Student: The target is a DUF309 domain-containing protein from Alicyclobacillaceae.

Target sequence: MESRLLSFLYHFNVTQDYFECHEYLESLWLDSGRPEIMKGLIQAAVSLYHLYNGNVRGALRMYQRGRPRLVDAFPDYEHIDVTKLVSDLDALFECVPQAFKGKTVTPRRIRELALPSVFISFTDSETSQLVTSWIPESLEEGNEL

Starting binder: MSSLEEYIQEFIDQVLSFLYMVAELLADGGEDAREKIIEDFRRFFSLFRFEVVYDEEEEEEEE

Predicted structure:
Amino acid sequence: MESRLLSFLYHFNVTQDYFECHEYLESLWLDSGRPEIMKGLIQAAVSLYHLYNGNVRGALRMYQRGRPRLVDAFPDYEHIDVTKLVSDLDALFECVPQAFKGKTVTPRRIRELALPSVFISFTDSETSQLVTSWIPESLEEGNEL
Amino acid sequence: MSSLEEYIQEFIDQVLSFLYMVAELLADGGEDAREKIIEDFRRFFSLFRFEVVYDEEEEEEEE
Repeated sequence: MESRLLSFLYHFNVTQDYFECHEYLESLWLDSGRPEIMKGLIQAAVSLYHLYNGNVRGALRMYQRGRPRLVDAFPDYEHIDVTKLVSDLDALFECVPQAFKGKTVTPRRIRELALPSVFISFTDSETSQLVTSWIPESLEEGNEL
Repeated sequence: MSSLEEYIQEFIDQVLSFLYMVAELLADGGEDAREKIIEDFRRFFSLFRFEVVYDEEEEEEEE
């Protein structure tokens, strides 16, 4: 498994730093010729970034654009259970009150909803252990800006 | 045109989200509030660049 994909998975599951998810996987996505499944995974992370920062409208749009890319990769990609990821993200957005779905609200209002956490599941325990113990490499300094 | 209006709305939503984060950090922030605000500013522009450059460019190429 490529190191930037591992760094994406680490930040998605362990730190829940969805901005870092975007940084690592965008780097790999561009170097890999822009595979659709990688863009779908980036869009899932960016959707969660927007959701937890209160941009509910943007979160829904980003997820809706990325969701077909994830569905096209069913059932799994690189030991990632993609079917479960989509199911969990669908369930997450169903928990968001309808009154929020056309809005941007404060991040505190999102935290008060106590939404279920979404984690990426794996097809095997070895991959899960590798991700949990992974130490992300630094990206180039230009990407840190 | 609908795609221009959508782009403008996305920008407005992201700016508003950023301002809410700044307001929270100034109101409730700890010792690191200024550094967190600066980091959130950098993150805002990085994500906005991704959404504008790669989403719009891809739609032009693949549609």

Tutor: Every structure and binding effect we discuss is a computational prediction, not a measurement.

Student: Assume E58R and E59D are introduced in the binder's second helix. Is binding predicted to drop?

Tutor: No, it is predicted to stay about level. E58 gives up salt bridges to target K39 and R69, and the new arginine lies near the like-charged target R65. The shorter D59 loses the bridge to R65. Binder E57 switches from target R34 to R69, which may compensate. The starting design remains the parent.

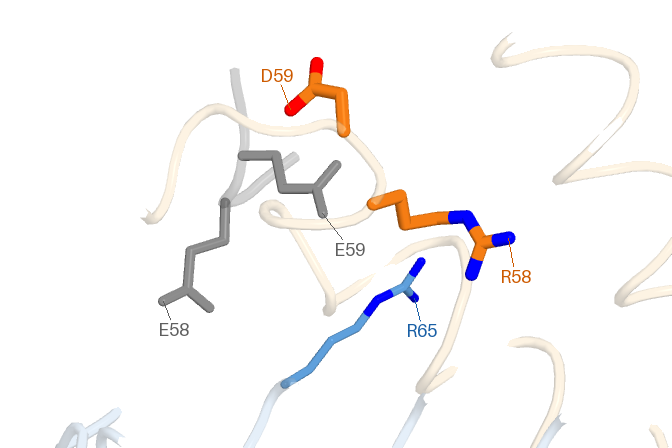
E58R and E59D near target R65, with the old binder laid onto the new pose, old side chains gray, new ones orange and target residues blue. Dashes in these pictures mark polar contacts in a single prediction; a bond that most other predictions lack is treated as absent in the text.

Student: Is the binder predicted to bind better with R42L and E59I, both in helix 2?

Tutor: No, about the same. R42 only grazes target L145, E59 pairs with target R65, and neither replacement makes a steady contact. That salt bridge again looks dispensable. The parent stays.

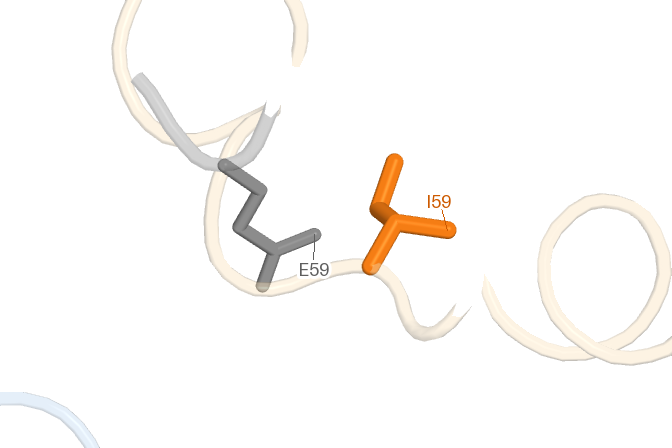
E59I, with the old binder laid onto the new pose and no target residue close enough to draw.

Student: Is predicted binding worse or better with E56F, late in helix 2?

Tutor: Better. E56 has no steady partner, and the phenylalanine just brushes target R65. Binder D55 now packs against R65 too, while binder E57 loses its bridge to target R34. These small shifts don't clearly explain the gain. E56F joins the parent.

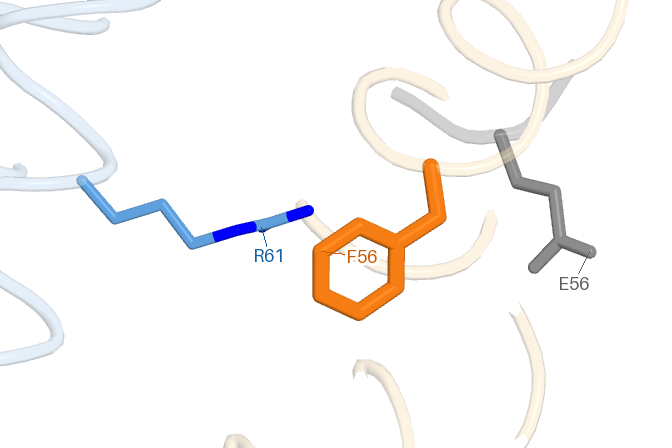
E56F with target R61.

Student: Assess whether Y20R in helix 1 and F50I in helix 2 damage predicted binding.

Tutor: They do; it suffers badly, and the variant has no reliable placement on the target. In the parent, Y20 lies against the target's T104, V105 and T106 loop, and F50 against target H22, E26 and I42. Both broad rings probably supply packing that a flexible arginine or smaller isoleucine cannot, but their effects can't be separated. Neither substitution is kept.

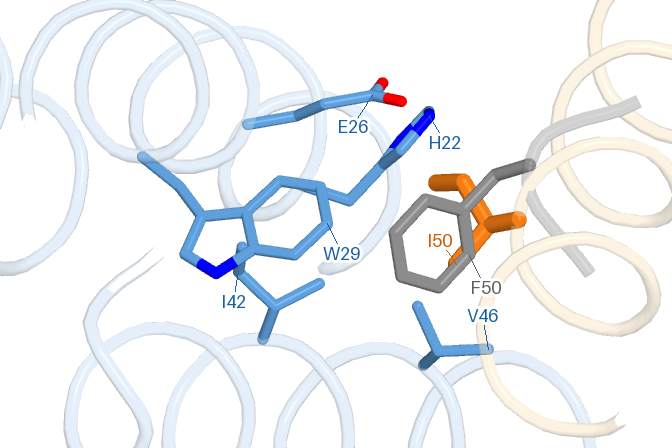
F50I with target H22, E26, W29, I42 and V46.

Student: Explain briefly how L47G, in helix 2, changes predicted binding.

Tutor: It erodes binding severely, leaving the binder's position uncertain. L47 nestles among target F19, H22, V46 and Y49. Glycine probably leaves that largely hydrophobic pocket empty, and may loosen the helix too. The parent keeps leucine.

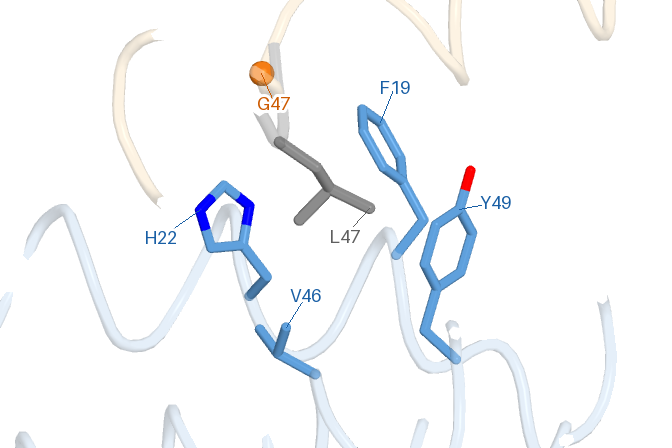
L47G with target F19, H22, V46 and Y49.

Student: Is the F50Y variant predicted to bind less well than the parent?

Tutor: No, about as well. Tyrosine retains the packing on target H22, E26 and I42 and also reaches W29. Elsewhere, losses include the bridge from binder R49 to target E26 and the hydrogen bond from binder D55 to target Q43. The site seems to accept another aromatic ring, but the parent is unchanged.

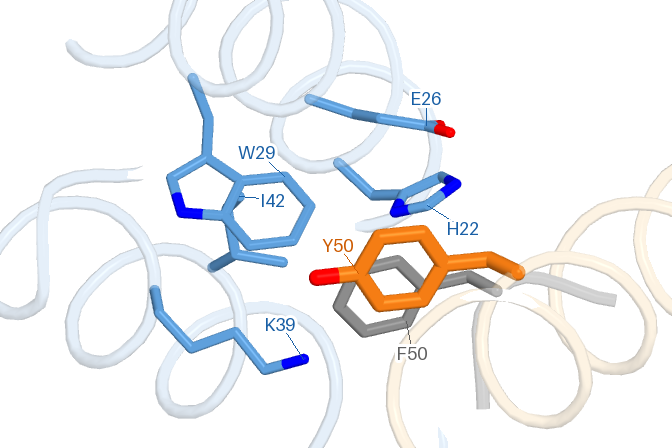
F50Y with target H22, E26, W29, K39 and I42.

Student: Assume E10L and D28P are introduced in helix 1. Is binding predicted to drop?

Tutor: Yes, sharply, and no dependable complex emerges. In the parent, E10 only skims target R61 and D28 has no steady partner, so lost contacts explain little. Proline lacks the backbone hydrogen a helix uses and may distort this one, though the leucine could also contribute. Both are dropped.

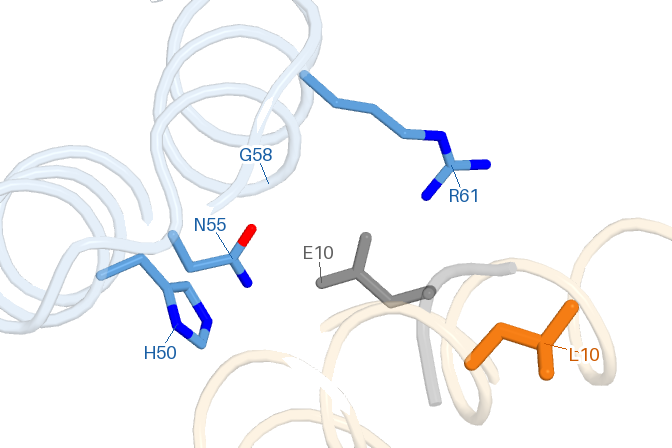
E10L near target H50, N55, G58 and R61, with the variant laid onto the parent's pose.

Student: Is the binder predicted to bind better with L47N and E59Y?

Tutor: No, far worse, with no trustworthy pose. L47 fills the pocket at target F19, H22, V46 and Y49, while E59 now bridges to target R61 and R65. Earlier replacements of E59 are tolerated and L47G is not, so I suspect the polar asparagine, which is costly to bury. This pair alone can't establish that. The parent stands.

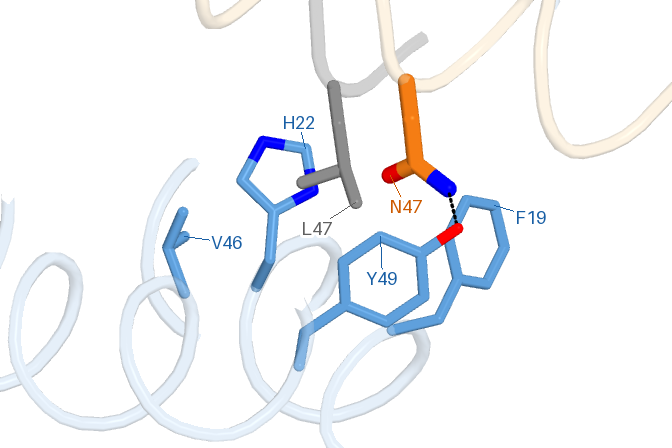
L47N with target F19, H22, V46 and Y49.

Student: Is predicted binding worse or better with R43V, in helix 2?

Tutor: Worse, and the binding mode becomes uncertain. R43 forms salt bridges with target D17 and E20 and rests against F19. Valine has neither the charge nor the reach for this acidic patch, which likely explains the loss. Arginine stays.

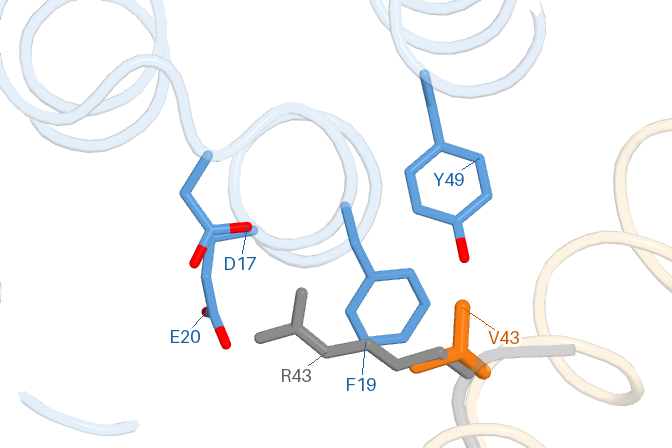
R43V with target D17, F19, E20 and Y49.

Student: Assess whether Y20E and R42A damage predicted binding.

Tutor: They do; it suffers, and the binder can't be placed reliably. In this parent, Y20 covers target T104 to T106 and R42 leans on target F19. Both variants that replace Y20 with a charged residue fare poorly, suggesting the loop favors a ring. Each carries a second substitution, however, so that remains an inference. Neither change is adopted.

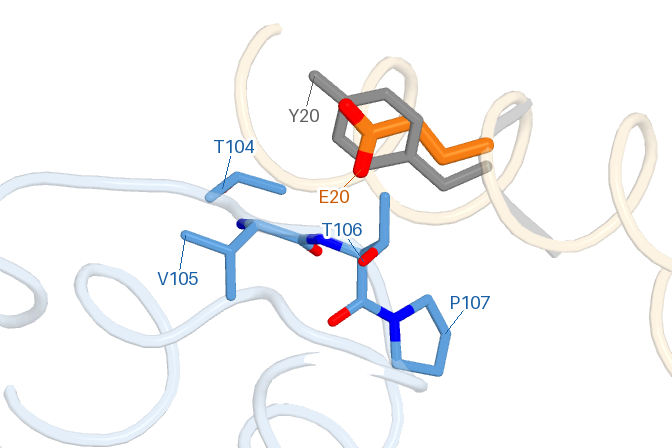
Y20E with target T104, V105, T106 and P107, the variant laid onto the parent's pose.

Student: Explain briefly how D55V, in helix 2, changes predicted binding.

Tutor: It boosts binding. D55 hydrogen-bonds to target Q43, bridges to R65 and packs on M62 and R65. Valine retains only the M62 contact. Binder E24 also loses contacts with target P107 and R108, and binder L47 with target F19. The contacts alone don't account for the gain, but a nonpolar group may suit methionine better than a carboxylate that must shed water. D55V is carried forward.

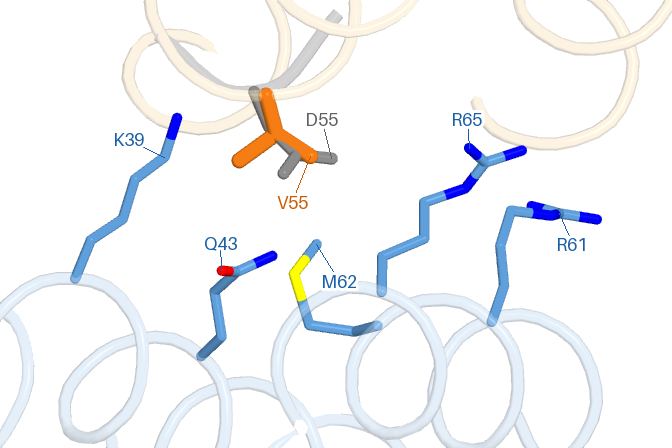
D55V with target K39, Q43, R61, M62 and R65.

Student: Is the variant with F50W and E58Q predicted to bind less well than the parent?

Tutor: No, better. Tryptophan keeps the packing on target H22, E26 and I42 and extends to W29 and Q43, while binder L47 regains target F19. Q58 only brushes target K39 and R69, where glutamate forms salt bridges. Fuller packing by the larger ring is a plausible reason, though neither substitution is isolated. Both enter the parent.

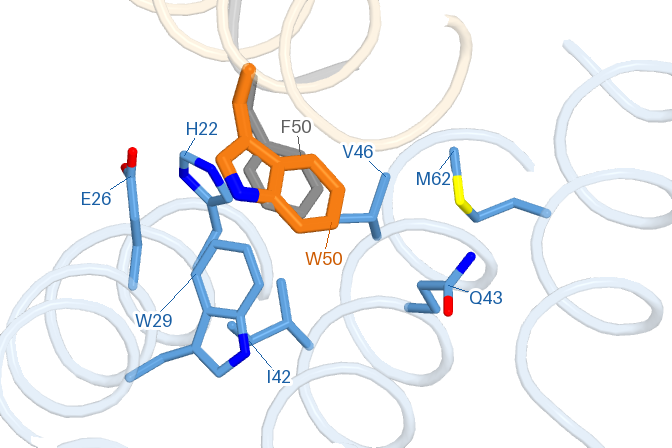
F50W with target H22, E26, W29, I42, Q43, V46 and M62.

Student: Assume F45I and L47I are introduced in helix 2. Is binding predicted to drop?

Tutor: No, it is predicted to rise. Position 45 has no steady target contact before or after, and I47 meets the same target F19, H22, V46 and Y49 as leucine. Binder W50 adds target V46, while binder E6 and D13 lose contacts with target R61 and T104, respectively. A subtly better fit is possible, but the contacts don't show which substitution helps. Both are kept.

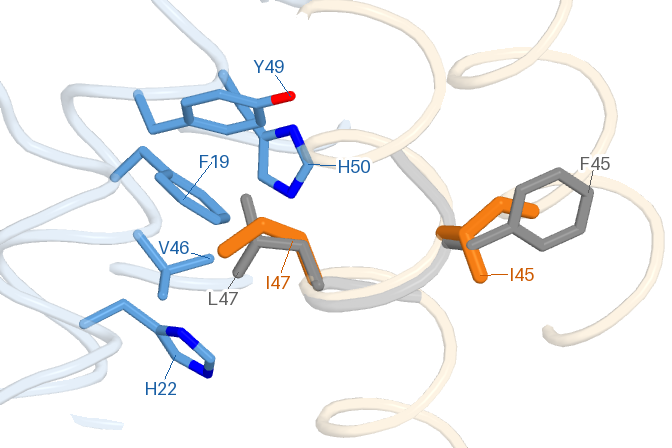
L47I and F45I, with target F19, H22, V46, Y49 and H50.

Student: Is the binder predicted to bind better with S17V in helix 1 and S46I in helix 2?

Tutor: No, worse. V17 packs on target N53, N55 and T104 but lacks serine's hydrogen bond to the N53 backbone. I46 still touches target F19 but loses the hydrogen bond to E23. The extra packing apparently doesn't repay the loss of one or both hydroxyls, so the serines stay.

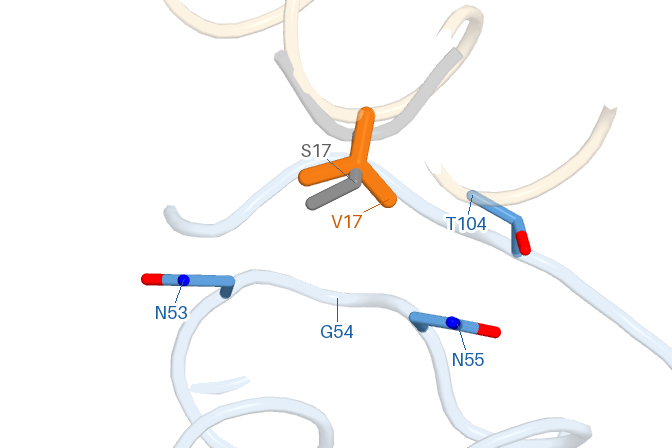
S17V with target N53, G54, N55 and T104.

Student: Is predicted binding worse or better with S17L and W50I?

Tutor: Much worse, with no credible docked arrangement. Leucine cannot make the hydrogen bond from S17 to target N53, and isoleucine is unlikely to span the surface W50 covers, from target H22 and W29 to I42 and V46. This echoes F50I, although again a second substitution may share the blame. The parent is retained.

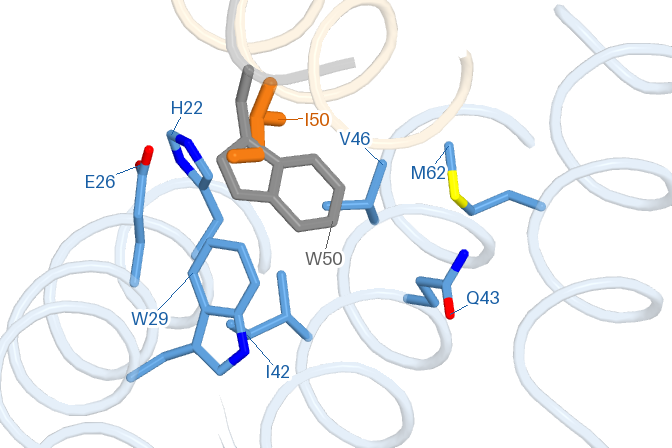
W50I with target H22, E26, W29, I42, Q43, V46 and M62.

Student: Assess whether E24Q in helix 1 and S46T in helix 2 damage predicted binding.

Tutor: They do, heavily, and the pose is unresolved. In this parent, E24 packs on target P107, hydrogen-bonds to the R108 backbone and bridges to R111; glutamine removes its charge. S46 sits against target F19 and bonds to E23. Threonine keeps a hydroxyl, but its branch may crowd the site, as isoleucine's might. Either substitution could be responsible, and neither is kept.

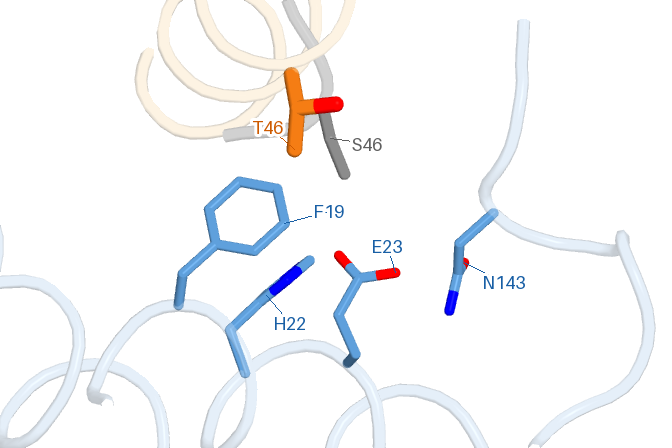
S46T with target F19, H22, E23 and N143.

Student: Which design comes out best overall?

Tutor: The one from round 13, carrying F45I, L47I, F50W, D55V, E56F and E58Q. It is predicted to bind far better than the start, with a confidently modelled interface.

Final binder: MSSLEEYIQEFIDQVLSFLYMVAELLADGGEDAREKIIEDFRRFISIFRWEVVYVFEQEEEEE

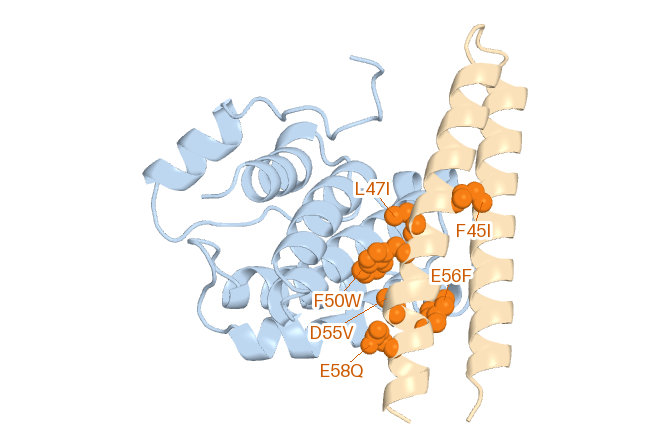
The whole final complex, with the target pale blue, the binder pale orange and side chains that differ from the start as orange spheres.

Student: What does this target want from a binder?

Tutor: The predictions favor a hydrophobic core on binder helix 2: isoleucine or leucine at 47 for the pocket at target F19, H22, V46 and Y49, and an aromatic at 50, with tryptophan covering the most surface. They also favor arginine at 43 facing target D17, valine at 55 against target M62, and phenylalanine at 56 near target R65. Binder Y54 packs on target W29, L30 and R34 but is never varied.

With less certainty, since the evidence comes from paired substitutions, they favor binder Y20 on the target's T104 loop, an acidic residue at 24 facing target R111, and small hydrogen-bonding serines at 17 and 46. Salt bridges from binder positions 58 and 59 appear expendable.

The predictions argue against emptying the pocket at 47 or removing the arginine at 43. Probably also best avoided are a polar residue at 47, losing the rings at 20 or 50, enlarging the serines, and proline in helix 1.